# Mutating a minibinder against ubiquitin-conjugating enzyme E2-18 kDa

Target, the eukaryotic ubiquitin-conjugating enzyme E2-18 kDa: MSKAMALRRLMKEYKELTENGPDGITAGPSNEDDFFTWDCLIQGPDGTPFEGGLYPATLKFPSDYPLGPPTLKFECEFFHPNVYKDGTVCISILHAPGDDPNMYESSSERWSPVQSVEKILLSVMSMLAEPNDESGANIDACKMWREDREEYCRVVRRLARKTLGL

Starting minibinder: MKKFYLIILRRKEKEEEGYFRVVKVYSKEEAEKYIKKNKHKYKSAFLISPKDSRKIVKHFGLR

Predicted structure:
Amino acid sequence: MSKAMALRRLMKEYKELTENGPDGITAGPSNEDDFFTWDCLIQGPDGTPFEGGLYPATLKFPSDYPLGPPTLKFECEFFHPNVYKDGTVCISILHAPGDDPNMYESSSERWSPVQSVEKILLSVMSMLAEPNDESGANIDACKMWREDREEYCRVVRRLARKTLGL
Amino acid sequence: MKKFYLIILRRKEKEEEGYFRVVKVYSKEEAEKYIKKNKHKYKSAFLISPKDSRKIVKHFGLR
Repeated sequence: MSKAMALRRLMKEYKELTENGPDGITAGPSNEDDFFTWDCLIQGPDGTPFEGGLYPATLKFPSDYPLGPPTLKFECEFFHPNVYKDGTVCISILHAPGDDPNMYESSSERWSPVQSVEKILLSVMSMLAEPNDESGANIDACKMWREDREEYCRVVRRLARKTLGL
Repeated sequence: MKKFYLIILRRKEKEEEGYFRVVKVYSKEEAEKYIKKNKHKYKSAFLISPKDSRKIVKHFGLR
């Protein structure tokens, strides 16, 4: 697998995402000289406490993409059970088989070369609506989501407003 | 209704106004011209589809 082949795949995905991407998601390379780092803007899904927020995030791709998954990191204050305090997203699609020591139920979709940026971002949208309580990256968010859902929603809504300076 | 686009400009540093400056334009050509002229002042710039732009405005009452 070559970096040139990875670049060709990323250019194809960028075109497809730009032309036919999901609502609420805008993503593409940070600049024309580095297709292996993308800026993302994710709108909080309607019907969730993230609604109304605009969340910047960064995708970083390995040089052997799509053999390996990218990493995804929110670049703003963020509070969610499956997002580390540094903003790094922890969901199954971002992990190749064998990188996850917890092989629960075998139902979780993992990274493979048939996955895509679009599928990653759709999985993030699903994660925002339905946290995976078994796979906590932020212990404080997990606890609050489980034990005080109203406070969880208040914190998340406050952070959503802060993304636009409100 | 009249179609519009939002340009979302990510600030290099978080300021009182948050992470973004938001600009409303009424054509794709106007948006491209604005981004070309102004992007150097920002970390990144996003041109938002008219559909997503209406949702953003709805939530924040932007003009």

All structures and binding effects described here are computed predictions, not laboratory measurements.

## Trial 1: Phe46→Leu

Phe46, on the binder's third strand, rests against the target's Thr26, Asp39, Cys40 and Leu41. With Leu in its place, the design is predicted to bind much worse than the incumbent, the best design so far. No reliable bound arrangement emerges. Leu is hydrophobic too, but probably cannot cover this stretch of target strands as a flat ring does.

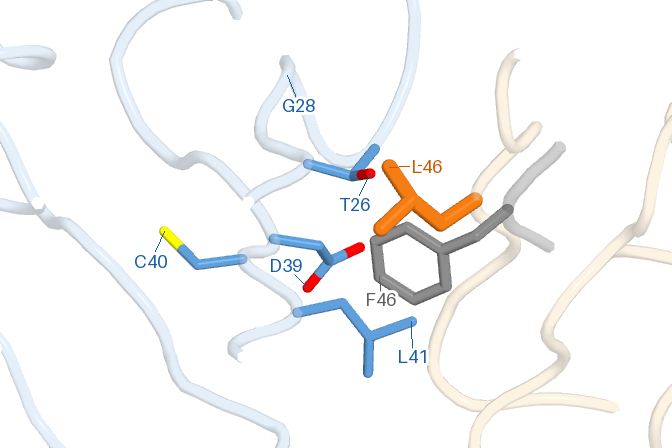
Phe46→Leu beside the target's Thr26, Asp39, Cys40 and Leu41, with the old side chain gray, the new one orange and target residues blue. In every panel, a dashed line is a polar contact in that particular model; the discussion ignores those that don't recur across predictions.

## Trial 2: Ile48→Ser

On the same binder strand, Ile48 only grazes the target's Thr26 and Leu41. Changing it to Ser is predicted to be deleterious, and the binder's placement becomes uncertain. Such light contacts hardly explain the loss, though a small polar residue may support the strand less well than branched Ile.

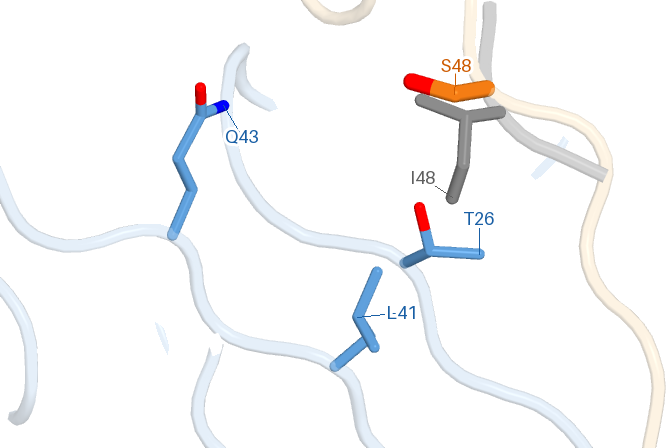
Ile48→Ser near the target's Thr26, Leu41 and Gln43.

## Trial 3: Asp52→Tyr

Asp52, in the binder's second helix, touches the target's Asp23 and Gln43 and hydrogen-bonds to the backbone of target Gly24. Its negative charge lies close to that of Asp23. The Tyr variant is predicted to bind worse, with no dependable model of the complex. Losing a short hydrogen-bonding side chain may cost more than relieving the repulsion gains.

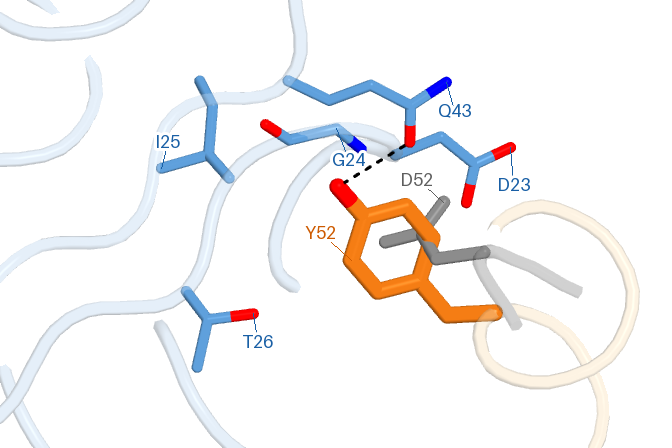
Asp52→Tyr with the target's Asp23, Gly24 and Gln43.

## Trial 4: Phe20→Arg

From a binder loop, Phe20 reaches the target's Leu41, Leu54, Pro56 and Leu164. Arg here is predicted to be deleterious and leaves the binding mode unresolved. A charged group is probably a poor match for this nonpolar patch.

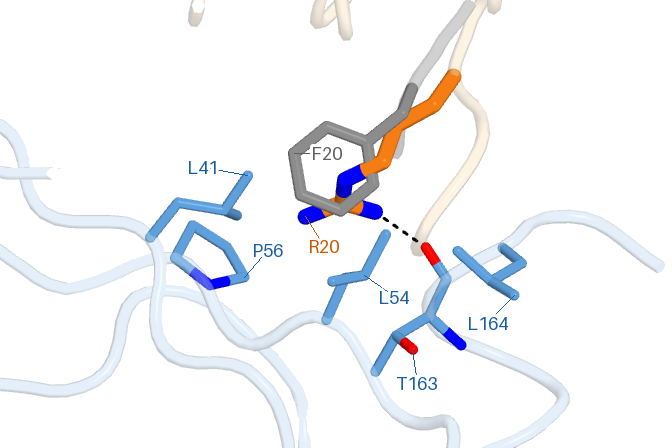
Phe20→Arg among the target's Leu41, Leu54, Pro56 and Leu164.

## Trial 5: Phe20→Ala

This mutation trims the same binder side chain to a methyl group. The design is predicted to bind far worse, and again cannot be placed reliably. Ala adds no charge, so uncovering the target's nonpolar patch without compensation seems costly in itself.

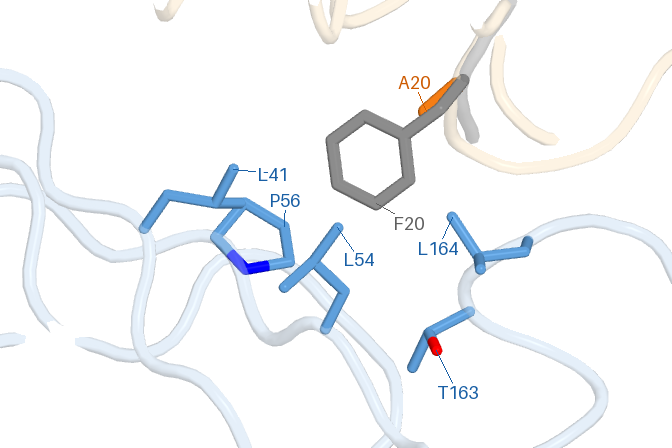
Phe20→Ala facing the target's Leu41, Leu54, Pro56 and Leu164.

## Trial 6: Ile8→Val

Ile8, on the binder's first strand, lies against the target's Leu41 and Leu54. Shortening it to Val is predicted to be beneficial, and this design becomes the incumbent. Val8 touches the same leucines, so the contacts do not explain the gain. It may simply fit more easily while remaining hydrophobic and well suited to a strand.

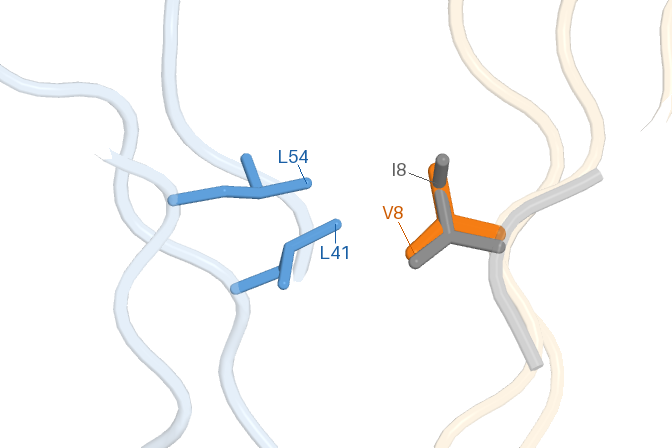
Ile8→Val against the target's Leu41 and Leu54.

## Trial 7: Asp52→Thr

In the new incumbent, binder Asp52 still meets the target's Asp23 and Gln43 and bonds to the Gly24 backbone. Thr is predicted to be strongly deleterious, yielding no trustworthy complex. Although small and polar, it may be unable to reproduce the hydrogen bond of Asp, and its branched shape is less suited to a helix.

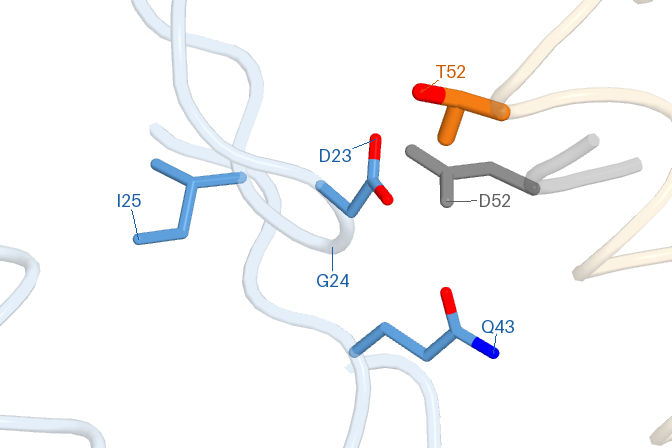
Asp52→Thr beside the target's Asp23, Gly24 and Gln43.

## Trial 8: Glu17→Thr/Phe20→Pro

Both mutations fall in one binder loop. Glu17 makes a backbone-to-backbone hydrogen bond with the target's Gly165, while Phe20 covers target Leu41, Leu54, Pro56 and Leu164. Together they are predicted to bind much worse, with no settled position on the target. Removing the ring or reshaping the loop could be responsible, but this trial cannot separate the mutations.

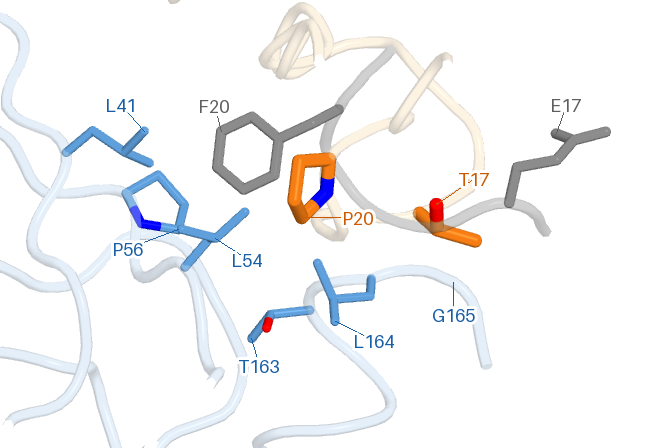
Glu17→Thr/Phe20→Pro near the target's Leu41, Leu54, Pro56, Leu164 and Gly165.

## Trial 9: Arg10→Asn/Gly18→Tyr

Arg10, on the binder's first strand, forms a salt bridge with the target's Asp39 and touches its Pro56 and Glu75. Gly18, in the binder loop, brushes target Lys162, Thr163 and Gly165. The pair is predicted to be highly deleterious, and the modelled complex is unreliable. Asn lacks the charge for the salt bridge and Tyr may crowd the loop, so either could contribute.

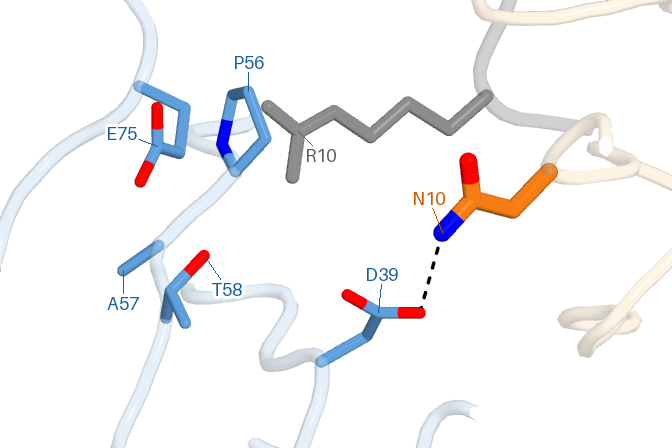
Arg10→Asn with the target's Asp39, Pro56 and Glu75.

## Trial 10: Phe46→Leu

This mutation returns, now alongside Val8, with binder Phe46 still lying on the target's Thr26, Asp39, Cys40 and Leu41. Once more the design is predicted to bind far worse and has no clear binding mode. The change at position 8 apparently does not make the ring dispensable.

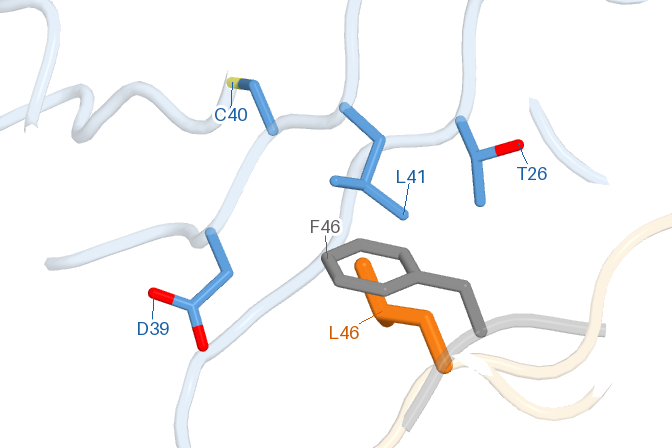
Phe46→Leu at the target's Thr26, Asp39, Cys40 and Leu41.

## Trial 11: Phe46→Met

Met offers the same target surface a flexible, nonpolar chain in place of the binder's Phe46. The predicted effect is strongly deleterious, with no convincing placement. Taken with Leu, this suggests that the site needs the breadth and rigidity of a ring as well as hydrophobicity.

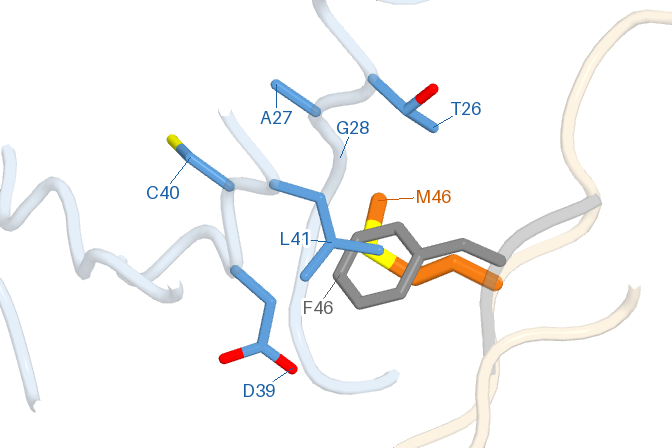
Phe46→Met over the target's Thr26, Asp39, Cys40 and Leu41.

## Trial 12: Phe20→Arg

Arg again replaces binder Phe20 at the target's Leu41, Leu54, Pro56 and Leu164, this time with Val8 present. The variant is predicted to bind much worse than the incumbent, and its position is uncertain. As before, the likely cost is trading nonpolar contact for a charge.

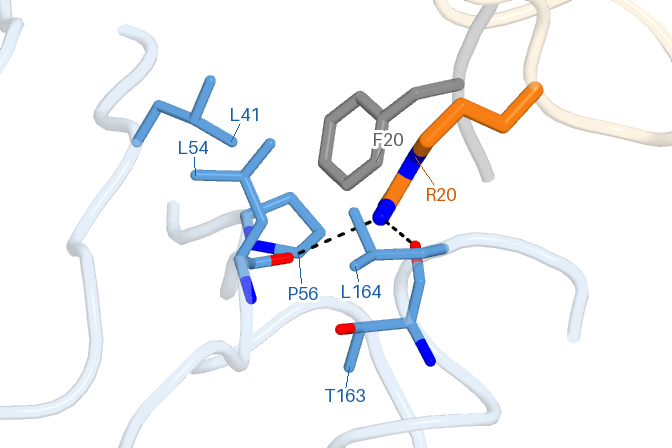
Phe20→Arg beside the target's Leu41, Leu54, Pro56 and Leu164.

## Trial 13: Phe46→Glu

Here an acid replaces the binder ring that contacts target Thr26, Asp39, Cys40 and Leu41. Glu is predicted to be severely deleterious, leaving no credible complex. Besides lacking the ring, it would probably bring a negative charge close to the target's Asp39.

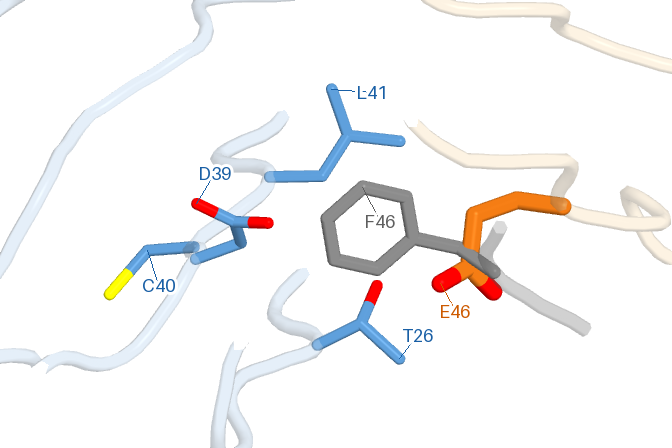
Phe46→Glu near the target's Thr26, Asp39, Cys40 and Leu41.

## Trial 14: Tyr19→Gly

Tyr19, in the binder loop, touches the target's Pro56, Cys76 and Thr163 and hydrogen-bonds to the backbone of target Glu77. With Gly there, the design is predicted to bind better and takes over as the incumbent, carrying Val8 and Gly19.

Gly19 makes only glancing contact with target Thr163, and binder Glu17 loses its backbone bond to target Gly165. Elsewhere, binder Phe20 gains contact with target Thr163, binder Phe60 reaches target Leu54, and Lys39 in the binder's first helix hydrogen-bonds to the backbone of target Ser30. A smaller, more flexible loop residue may let the rest of the binder settle more favorably.

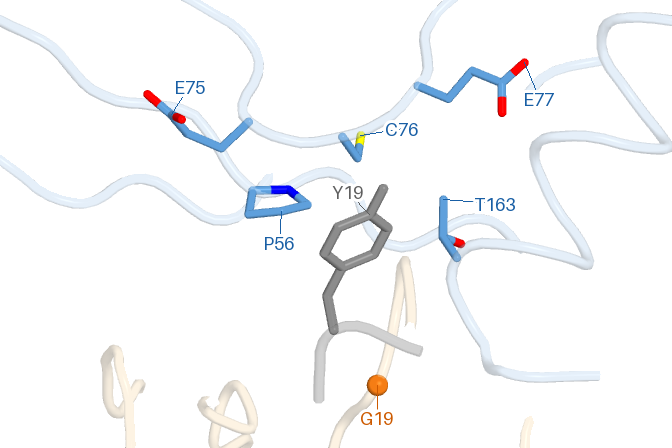
Tyr19→Gly with the target's Pro56, Cys76, Glu77 and Thr163.

## Trial 15: Phe20→Pro

Binder Phe20 now contacts the target's Leu41, Leu54, Pro56 and Thr163. Pro alone is predicted to be strongly deleterious.

The binder shifts, leaving Pro20 against target Thr163 and Leu164. Its second helix gains contacts: Asp52 hydrogen-bonds to target Gln43, His59 bonds to the backbone of target Glu51, and Ile56 touches target Leu164. However, binder Val8 leaves target Leu41, binder Ile48 leaves target Thr26, and binder Lys39 loses its bond to target Ser30. The new contacts seem not to repay the loss of the ring and the weakened strand packing.

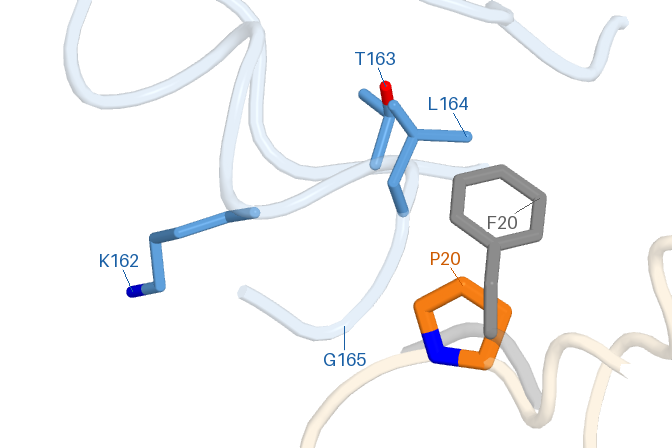
Phe20→Pro near the target's Thr163 and Leu164, with the old binder laid onto the new pose.

## Trial 16: Phe20→Pro/Phe60→Asn

The same loop mutation, removing the ring from target Leu41, Leu54, Pro56 and Thr163, is paired with one in the binder's second helix, where Phe60 touches target Leu54 and Leu164. This combination is predicted to be beneficial. It becomes the incumbent, keeping Val8 and Gly19.

Pro20 and Asn60 both contact target Leu164, and Asn60 also hydrogen-bonds to the backbone of target Gly52. Since Pro20 alone was deleterious in the same design, Asn60 makes the difference when Pro20 is present. Its smaller size and new bond may help seat the binder without the Phe20 ring. Whether Asn60 would help alone is untested.

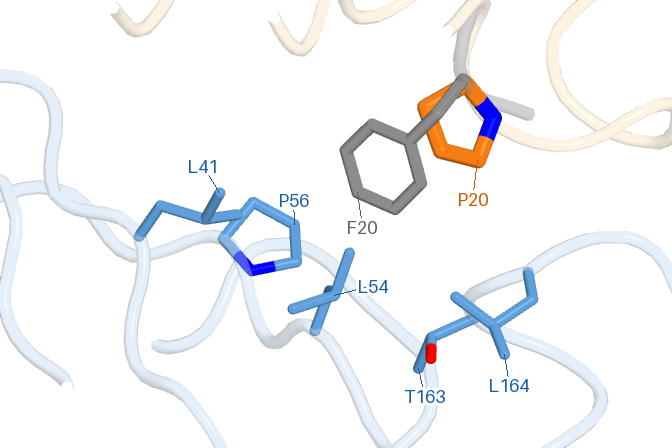
Phe20→Pro among the target's Leu41, Leu54, Pro56, Thr163 and Leu164.

## Trial 17: Glu15→Tyr/Ser49→Asn

Glu15 and Ser49 sit in binder loops, and neither has a persistent contact with the target. The double mutant is predicted to bind far worse and cannot be positioned with confidence. The contacts offer no explanation, although either mutation might alter the binder's own shape.

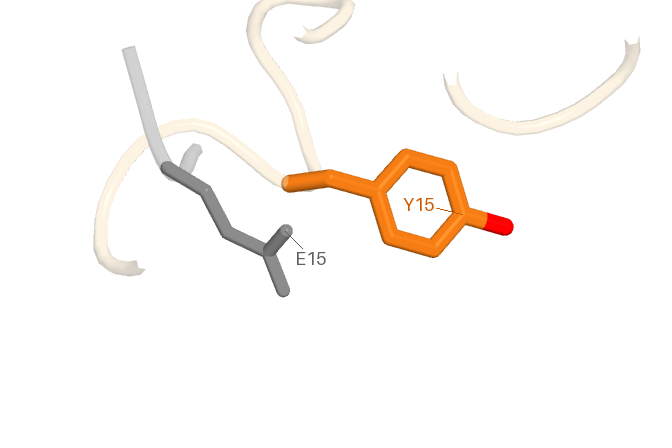
Glu15→Tyr, with the variant laid onto the earlier design's pose and no target residue close enough to draw.

## Trial 18: Asp52→Lys

This mutation reverses the charge of binder Asp52, which still touches the target's Asp23 and Gln43 and bonds to the Gly24 backbone. Lys is predicted to be highly deleterious, with no reliable bound model. An opposite charge beside Asp23 looks attractive, but the results for Tyr, Thr and Lys all suggest that the compact shape and hydrogen bond of Asp matter more.

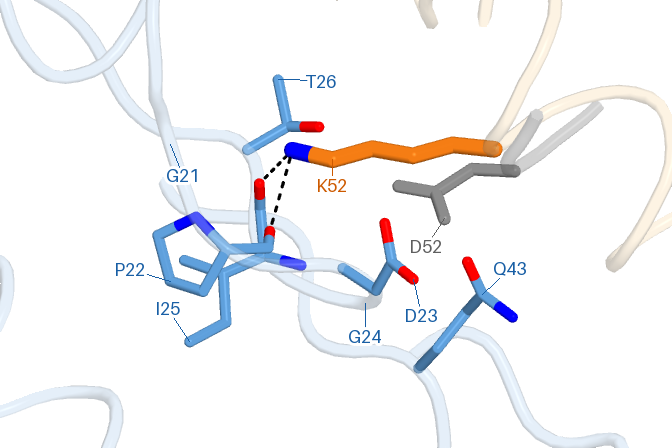
Asp52→Lys beside the target's Asp23, Gly24 and Gln43.

## Trial 19: Ser44→Phe/Lys58→Arg

Ser44, on the binder's third strand, touches target Asp39, while Lys58 in its second helix has no lasting target contact. The resulting design is predicted to bind much worse, so the incumbent stays.

Phe44 contacts target Asp39, Pro56 and Glu75, Arg58 remains unengaged, and binder Arg10 gains a hydrogen bond to the backbone of target Thr163. More contact need not mean better predicted binding. A bulky ring may sit poorly between acidic residues, though neither mutation is tested alone.

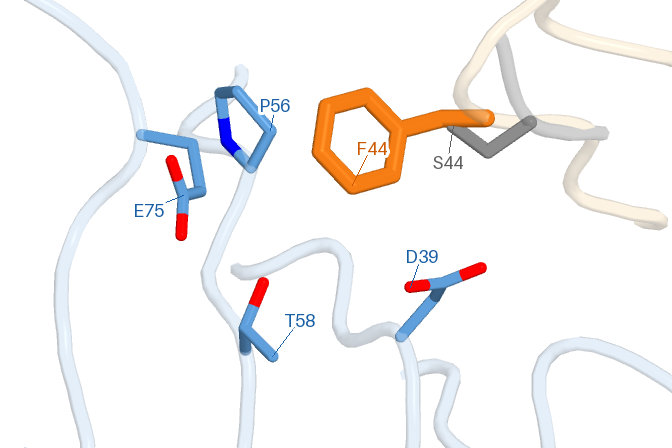
Ser44→Phe with the target's Asp39, Pro56 and Glu75.

## The final design

The best design overall comes from trial 16 and carries Ile8→Val/Tyr19→Gly/Phe20→Pro/Phe60→Asn. It is predicted to bind far better than the starting design, and its interface is modelled with confidence.

Final minibinder: MKKFYLIVLRRKEKEEEGGPRVVKVYSKEEAEKYIKKNKHKYKSAFLISPKDSRKIVKHNGLR

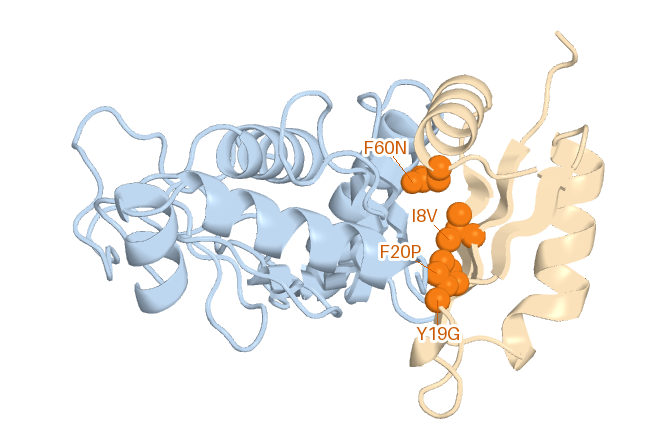
The whole final complex, with the target pale blue, the binder pale orange and side chains that differ from the start as orange spheres.

## What this target wants from a binder

On the binder's strands, the predictions favor Phe46 over the target's Thr26, Asp39, Cys40 and Leu41, flanked by hydrophobic Val8 at target Leu41 and Ile48 at target Thr26. Binder Arg10, at target Pro56, and the small Ser44, at target Asp39, are also retained, though each is changed only as part of a pair.

In the binder's second helix, they favor Asp52 bonding to the target's Gly24 backbone despite the nearby like charge. The modelled helix also forms salt bridges from Lys51 to target Asp23 and from Lys55 to target Asp46. Its His59 hydrogen-bonds to target Asp46 and Glu51, and its Ile56 rests on target Gln43 and Leu54. These supporting positions are untested, as is binder Lys39 at target Ser30.

In the binder loop, Gly is preferred to Tyr at position 19. Position 20 favors either Phe on the target's nonpolar patch or, better, Pro together with Asn60, which bonds to the target's Gly52 backbone.

The predictions argue against Leu, Met or Glu at binder position 46, Ser at 48, Tyr, Thr or Lys at 52, and Arg, Ala or an unaccompanied Pro at 20. They also caution against assuming that binder loop residues away from the target are free to change.